These notes follow an antibody Fv as its residues were changed against a YbjN domain-containing protein from Neisseria. All the structures and all the gains and losses in binding described here were computed, not measured. Residues are numbered sequentially along each chain.

Target sequence: MMNWLKGQKTVTLKFYSLEEIAELLRDEGYRKVEMTDFFGTEMVRVSIDGRKILIGQEDNGDLQLMEILTDVPNSSEAMNEINASVRGLKAHQDELFTIFQMTLFTVEGYGISKEHILQMLKTFLRCCAGGGRILIKYA

Starting design, heavy chain then light chain: VH: QVQLVESGGGLVQPGGSLRLSCAASGLTGGDGLMNWVRQAPGKGLEWVSVISRYGRTAYADSVKGRFTISRHNSKNTLYLEMNSLRPEDTAVYYCARLMFGFGFYEDVWGQGTTVTVSS VL: DIQLTQSPSSLSASVGDRVTITCQASQDIYSNLNWYQQKPGKAPKLLIYDGDDLETGVPSRFSASGSGTDFTFTISSLQPEDIATYYCQHDNMKKGFQLTFGGGTKVEIK

A model of the two together, with the target as the first chain:
Amino acid sequence: MMNWLKGQKTVTLKFYSLEEIAELLRDEGYRKVEMTDFFGTEMVRVSIDGRKILIGQEDNGDLQLMEILTDVPNSSEAMNEINASVRGLKAHQDELFTIFQMTLFTVEGYGISKEHILQMLKTFLRCCAGGGRILIKYA
Amino acid sequence: QVQLVESGGGLVQPGGSLRLSCAASGLTGGDGLMNWVRQAPGKGLEWVSVISRYGRTAYADSVKGRFTISRHNSKNTLYLEMNSLRPEDTAVYYCARLMFGFGFYEDVWGQGTTVTVSS
Amino acid sequence: DIQLTQSPSSLSASVGDRVTITCQASQDIYSNLNWYQQKPGKAPKLLIYDGDDLETGVPSRFSASGSGTDFTFTISSLQPEDIATYYCQHDNMKKGFQLTFGGGTKVEIK
Repeated sequence: MMNWLKGQKTVTLKFYSLEEIAELLRDEGYRKVEMTDFFGTEMVRVSIDGRKILIGQEDNGDLQLMEILTDVPNSSEAMNEINASVRGLKAHQDELFTIFQMTLFTVEGYGISKEHILQMLKTFLRCCAGGGRILIKYA
Repeated sequence: QVQLVESGGGLVQPGGSLRLSCAASGLTGGDGLMNWVRQAPGKGLEWVSVISRYGRTAYADSVKGRFTISRHNSKNTLYLEMNSLRPEDTAVYYCARLMFGFGFYEDVWGQGTTVTVSS
Repeated sequence: DIQLTQSPSSLSASVGDRVTITCQASQDIYSNLNWYQQKPGKAPKLLIYDGDDLETGVPSRFSASGSGTDFTFTISSLQPEDIATYYCQHDNMKKGFQLTFGGGTKVEIK
């Protein structure tokens, strides 16, 4: 499908590979954007304001945004409060980490725009900050 | 601030047993993966074993079936039970919380405890 | 299993020299490689993590680069206090937390 330019941009919806997402982040000016392996799953790692964010992709194209936290309280009460209070954020703890996670559903057959990916990353970071403020209460 | 102190090393005969301890202080929240790493005289570093917060373990092939790593969370103590010891197990044994990919954890090492296996 | 091969096994250099050590991984490990310094009689000390990130307090004469399978560690101007053995190290998260060290490179002053 050809885009015709009349001084307006056309929003493109597609499925982005992890490599394309890494390039998108580099083009936006993010530094330390790298492909990596996290427990057998290929991901993009990016450092944002001293925080390490992982981006994974499901077989159907859905994106998983993750922030890994260490040296925070190990508290199921804290996780439950975060899940109840911070809209759209999933919080859980496993044997290694506290994990903040958000899924970007691309809906099979619809895709997602690069602008939407970038905006959802910003939204994710805001949600993680909200989760972090709740964790402080349990310190 | 985090400190790791090993103890329990010594001289033991081949086929003998020994239990190493690692006392941790200053850990806050999740301590993640705790490791034993050894170094034979004049040789390089060799990873020995790891244990997670919930007790999942892994071992180097050279010690599988003979060594057992464990932890006591309320005491903040890590253990290595060594059985059927061999002369090639002679080494300084370090307790360590190693940098876990992407810099998630602060890297911390103890000063080591010496194990000598000889007749 | 992932193997790390360091080169050289030892080297001698003069104060002020540029020193280069290489580490080769048997598989693509992305940037998941760390560099350690061990001075005689001491526990190892982390210098560089995630391929090229300097740990807090590490002098800027230390640097590293690489990704995939080929990694390089550099001391831009060797100092007397840099006499040590240097190790590369990888966290193999695919294999359930197993770790691998390179064979080490002993650095001496002429």

In the starting design's modelled pose, heavy-chain F102 and F104 lay across a strand surface of the target that included F38, L54 and I68, while heavy-chain F100 touched target F97. Heavy-chain R56 paired with target E95, and heavy-chain R97 with target D71. On the light chain, Y30 packed over target M35, T36 and D37 and hydrogen-bonded to E42. Light-chain D50, D52 and D53 faced the target's positive residues K32, R45 and K52. This was the first baseline.

## Design 1: heavy-chain G32F/Y54R/Y105S, light-chain M93I

With these four mutations, the design was far less likely to bind, by the model, and the baseline stayed. Heavy-chain Y54 had packed on target D94 and E95, Y105 on T70, and light-chain M93 on F39; G32 had only grazed L96. The variant had no reliable modelled pose, so its new contacts can't be read. Bulky F32 in place of glycine may have crowded the interface, but the four mutations can't be separated.

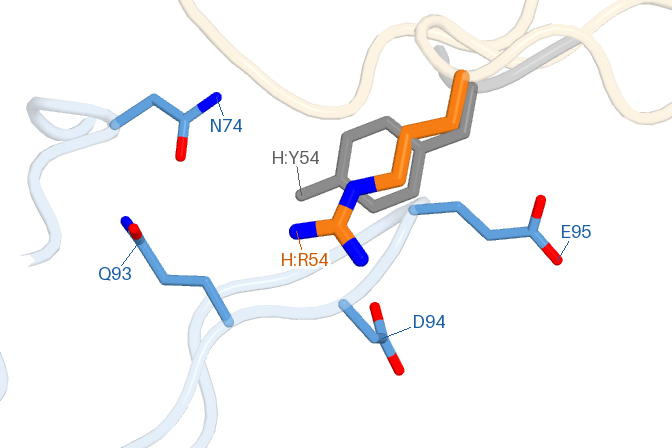
Heavy-chain Y54R near target N74, Q93, D94 and E95 (blue), with the old side chain gray and the new one orange, the variant laid onto the earlier design's pose. The close-ups each come from a single predicted structure, whose polar contacts are dashed; the text counts only contacts that most of the models share.

## Design 2: light-chain D53Q/K94Y

This pair scored far below the baseline in predicted binding and was dropped. Light-chain D53 had formed a salt bridge with target K32, and K94 had packed on target D37. Glutamine is neutral, so D53Q gave up that charge pairing, which may have contributed. The model again gave no dependable pose, leaving the share of K94Y unknown.

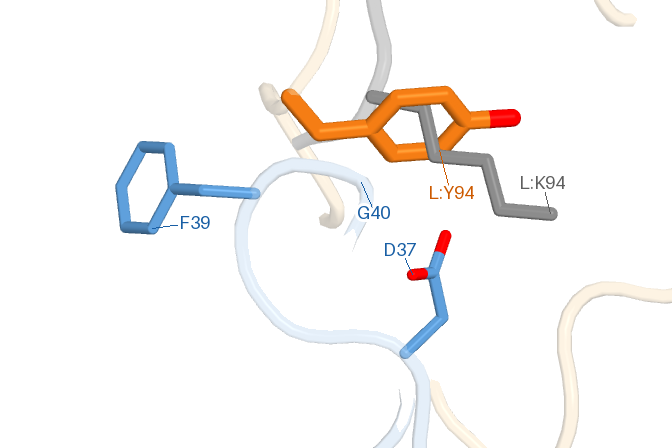
Light-chain K94Y near target D37, F39 and G40.

## Design 3: heavy-chain G32S/F100W

The two mutations together brought a predicted gain, and both were carried into a new baseline. Heavy-chain F100 had touched only target F97; W100 kept that contact and added F38, K52, I68 and T70. The pose shifted: heavy-chain R56 exchanged its salt bridge with E95 for a hydrogen bond to that residue's backbone, and Y54 moved from D94 and E95 to P73. S32 lay only lightly against D71. Tryptophan's larger aromatic surface is a likely reason for the gain, though G32S came with it.

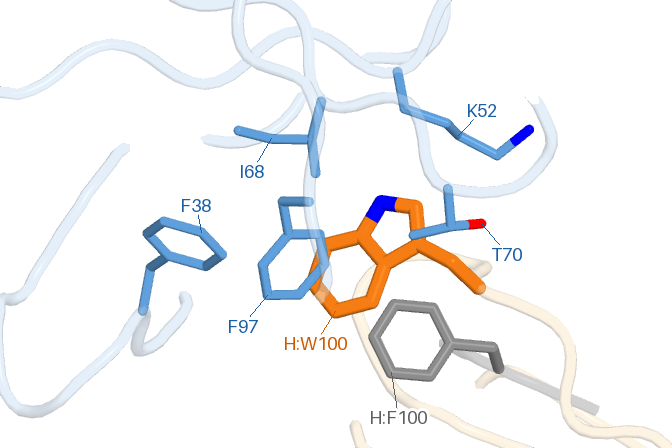
Heavy-chain F100W near target F38, K52, I68, T70 and F97, with the old binder laid onto the new pose.

## Design 4: heavy-chain R56H/F102L

Predicted binding weakened greatly, so the baseline was kept. Heavy-chain F102 had packed on target R45, V46, K52, I53 and L54; L102 kept only L54 among these, while picking up F38 and I68. Heavy-chain H56 lost R56's hydrogen bonds to the backbone of D94 and E95 and packed on L96 instead. Leucine's smaller, non-aromatic side chain probably covered this patch less well, but R56H may share the blame.

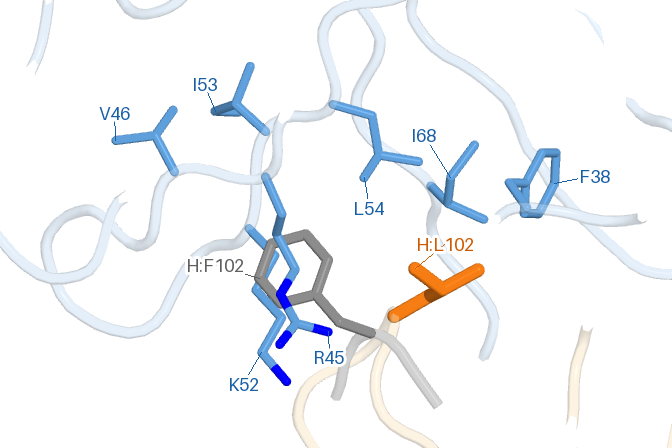
Heavy-chain F102L near target F38, R45, V46, K52, I53, L54 and I68.

## Design 5: heavy-chain S32R/R56H, light-chain Y30L/F97Y

By the model, this design was far less likely to bind than the baseline, which stayed in place. Heavy-chain R32 did gain a salt bridge with target D71, and light-chain Y97 added F39 to its contact with L96. Against that, light-chain L30 kept only T36, where Y30 had also packed on M35, D37 and E42 and hydrogen-bonded to E42. Leucine has no polar group to replace that bond, a plausible part of the loss.

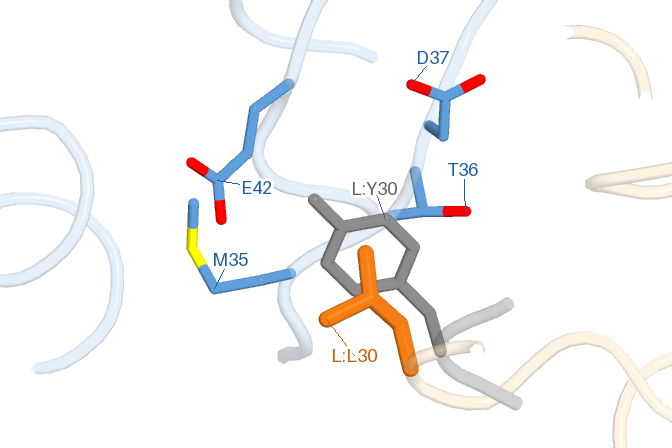
Light-chain Y30L near target M35, T36, D37 and E42.

## Design 6: heavy-chain G30F/D31N/F102L/F104Y

The four mutations scored far below the baseline in predicted binding, and none was kept. Heavy-chain F102 had covered target R45, V46, K52, I53 and L54, and F104 had packed on T70 and F97. G30 and D31 had made only slight contact near D71. Shrinking F102 to leucine may again have cost coverage, but without a trustworthy pose the contacts can't settle it.

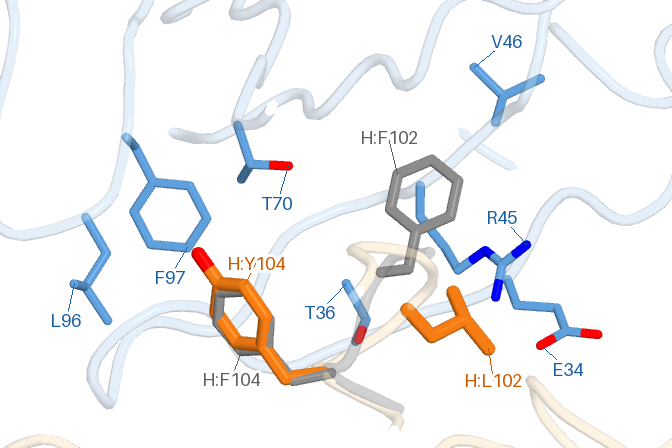
Heavy-chain F102L and F104Y near target E34, T36, R45, V46, T70, L96 and F97, the variant laid onto the earlier design's pose.

## Design 7: heavy-chain W100R, light-chain D50W

A large predicted loss followed, and the baseline was unchanged. Heavy-chain W100 had packed across target F38, K52, I68, T70 and F97. Light-chain D50 had formed salt bridges with K32 and R45. The pair replaced an aromatic side chain with a charged one and a charged one with an aromatic, a likely mismatch at both places. No firm pose emerged to show which mattered more.

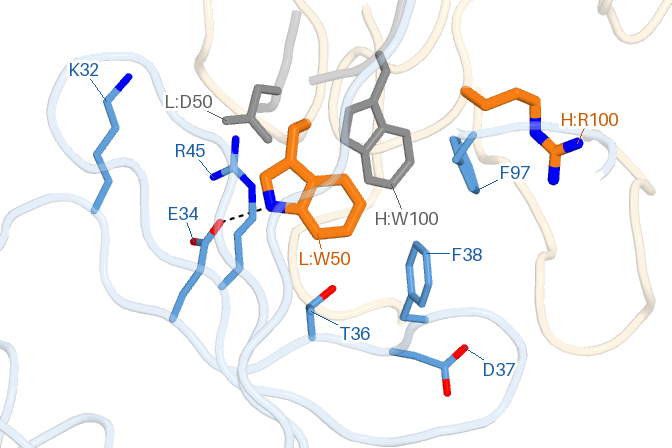
Light-chain D50W and heavy-chain W100R near target K32, E34, T36, D37, F38, R45 and F97.

## Design 8: heavy-chain Y54R, light-chain N32Q

This design was predicted to bind better than the baseline, and both mutations were kept. Heavy-chain Y54 had packed on target P73; R54 packed on E95, where opposite charges are favorable. Light-chain N32 had held no steady contact, while the longer Q32 hydrogen-bonded to the backbone of D37. The pose shifted too, and heavy-chain S52 gained a hydrogen bond to E95. These new polar contacts may explain the gain, though neither mutation was tested alone.

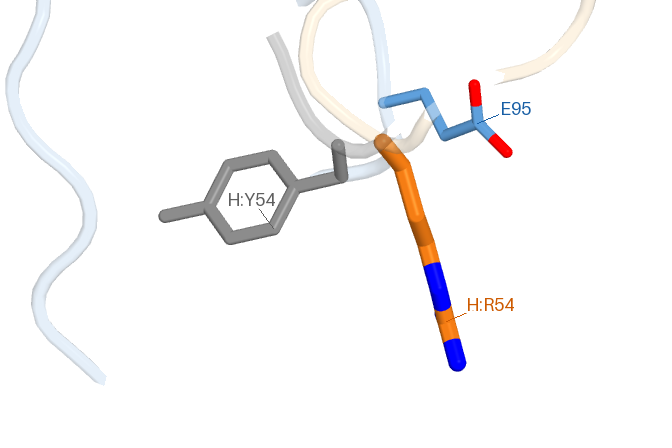
Heavy-chain Y54R near target E95, with the old binder laid onto the new pose.

## Design 9: heavy-chain R56S/W100Y, light-chain M93L/F97P

Set against the new baseline, this combination was far less likely to bind, by the model, and was discarded. Heavy-chain W100 had packed on target F38, I68, T70 and F97, whereas Y100 held no steady contact. Heavy-chain S56 replaced a salt bridge with E95 by a hydrogen bond, and light-chain L93 still packed on F39. Losing the tryptophan's broad contact is the most visible likely cause, but not a proven one.

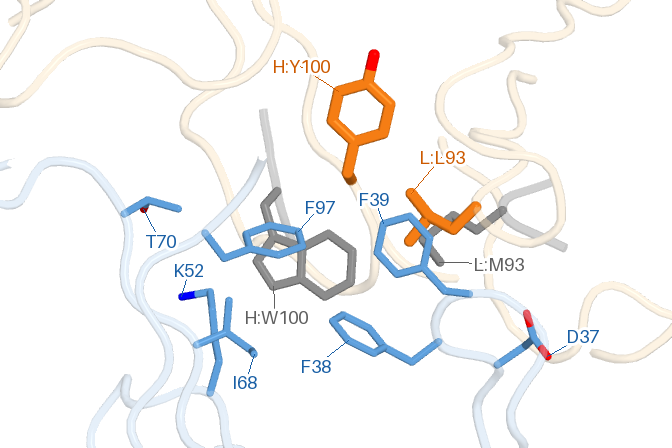
Heavy-chain W100Y and light-chain M93L near target D37, F38, F39, K52, I68, T70 and F97.

## Design 10: heavy-chain S32V/R54Y/R56H/F104D

Predicted binding fell far below the baseline's, which was retained. Heavy-chain R54 and R56 had both packed on target E95, R56 with a salt bridge, and F104 had packed on F97. The mutations removed arginine's charge at one site, weakened it at the other, and put an acid where an aromatic had touched F97. Any of these could have hurt; the model offered no clear pose to decide.

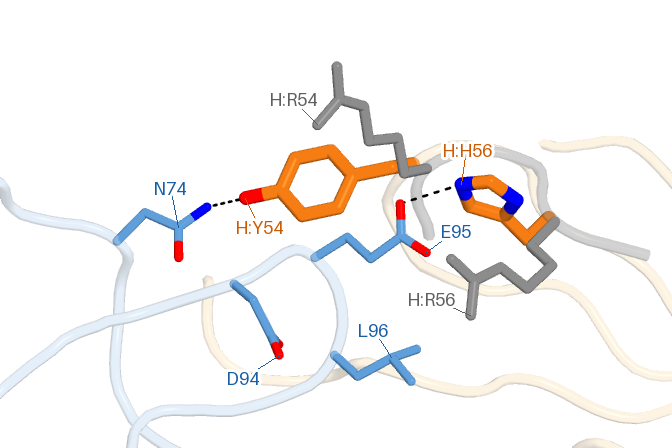
Heavy-chain R54Y and R56H near target N74, D94, E95 and L96.

## Design 11: heavy-chain D31N/L33I/R56S, light-chain M93L

These four mutations were predicted to strengthen binding, and all became part of the baseline. Heavy-chain I33 stayed on target L96 and light-chain L93 on F39. Heavy-chain S56 gave up the salt bridge with E95 but hydrogen-bonded to it and still packed there. Nearby, the unchanged heavy-chain R53 gained packing on L96 and a hydrogen bond to the backbone of F97. Those added contacts may have helped, but they don't show which mutation mattered.

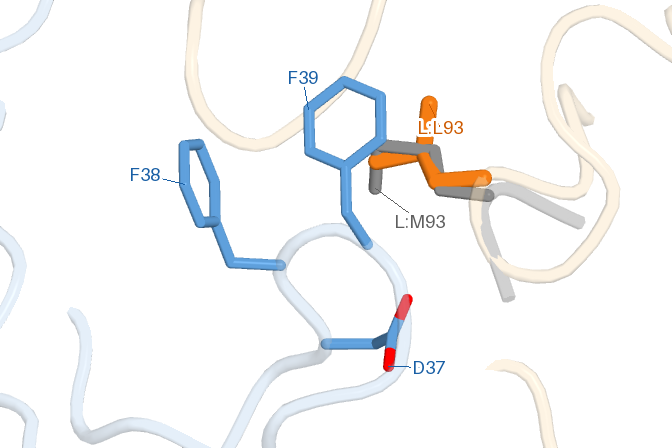
Light-chain M93L near target D37, F38 and F39.

## Design 12: heavy-chain G29L/W100F

The model gave this pair a large loss in binding, so the baseline held. Heavy-chain W100 had packed on target F38, F39, I68, T70 and F97, with its backbone hydrogen-bonded to T70. F100 held no steady contact. Position 29 touched nothing steadily before or after. Phenylalanine's smaller ring system probably could not fill tryptophan's place, and gains by heavy-chain N31 around V72, P73 and N74 did not make up for it.

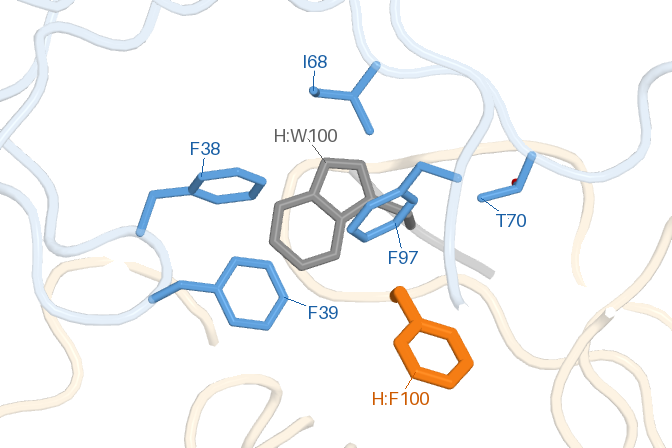
Heavy-chain W100F near target F38, F39, I68, T70 and F97.

## Design 13: heavy-chain S32R/R53K/G55V, light-chain F97M

This design scored far below the baseline in predicted binding, and its mutations were set aside. Heavy-chain R53 had hydrogen-bonded to target T98 and to the backbone of D94 and F97, S32 had hydrogen-bonded to D71, and light-chain F97 had packed on L96. Lysine keeps the charge but offers fewer hydrogen-bonding groups than arginine, a possible reason. The variant's pose was too uncertain to check.

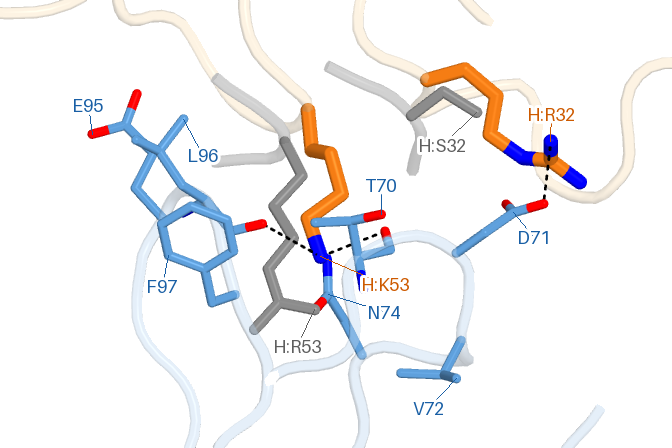
Heavy-chain R53K and S32R near target T70, D71, V72, N74, E95, L96 and F97.

## Design 14: heavy-chain S52D, light-chain Y30D

Binding was again predicted to be much weaker, and the baseline stood. Heavy-chain D52 still packed on target E95 but lost S52's hydrogen bond to it. Light-chain D30 only skimmed T36 and D37, losing Y30's packing on M35 and E42 and its bond to E42. Both mutations placed an acid near target acids, where repulsion is likely. The pose also shifted, costing heavy-chain R53 and R54 some of their contacts.

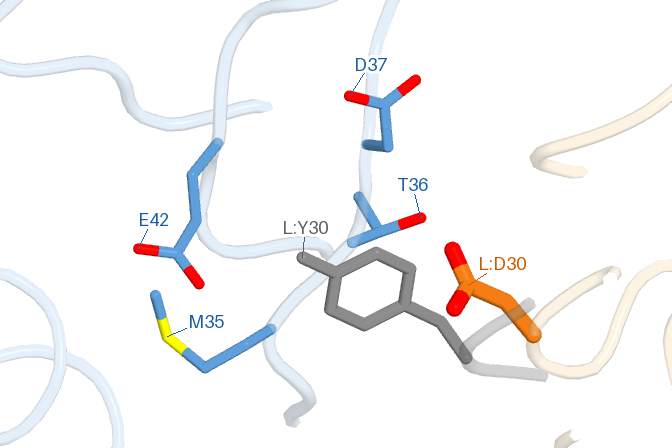
Light-chain Y30D near target M35, T36, D37 and E42.

## The final design

The best design overall was the one formed in design 11, predicted to bind far better than the starting design.

Final design, heavy chain then light chain: VH: QVQLVESGGGLVQPGGSLRLSCAASGLTGGNSIMNWVRQAPGKGLEWVSVISRRGSTAYADSVKGRFTISRHNSKNTLYLEMNSLRPEDTAVYYCARLMWGFGFYEDVWGQGTTVTVSS VL: DIQLTQSPSSLSASVGDRVTITCQASQDIYSQLNWYQQKPGKAPKLLIYDGDDLETGVPSRFSASGSGTDFTFTISSLQPEDIATYYCQHDNLKKGFQLTFGGGTKVEIK

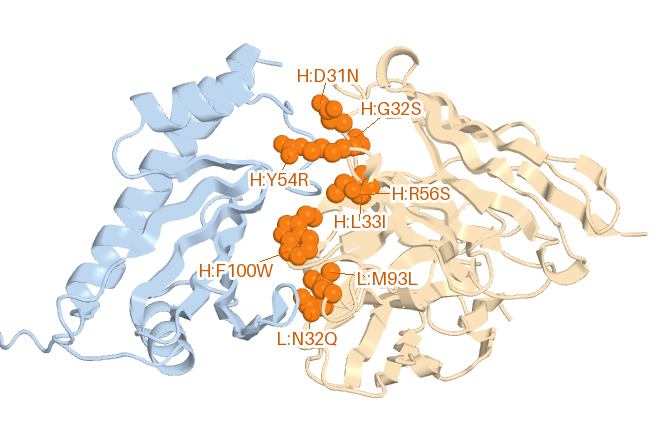
The whole final complex, with the target pale blue, the binder pale orange, and the side chains that differ from the start shown as orange spheres.

## What this target wants from a binder

The predictions favor a broad aromatic residue at heavy-chain 100, set among target F38, I68, T70 and F97. Tryptophan arrived with a gain, and arginine, tyrosine and phenylalanine each came with a large loss. Heavy-chain F102 and F104 also look worth keeping, since every design that changed them fell, though always alongside other mutations.

Around target E95, the favored heavy-chain set was S52, R53, R54 and S56: polar or positive, never acidic. Context mattered. Y54R and R56S each appeared in one losing design and one winning one, while R56H appeared only in losing designs.

On the light chain, Y30 suited target M35, T36, D37 and E42, and both leucine and aspartate there accompanied large losses. Acids at light-chain 50, 52 and 53 matched the target's positive K32, R45 and K52, and are best left in place. Light-chain position 93 accepted leucine against F39, and F97 was best left alone.

The things to avoid are shrinking the central aromatics, placing acids beside E95 or E42, and giving up the light chain's acids near the lysines. Because mutations were always tried together, these remain leanings of the model, not proven rules.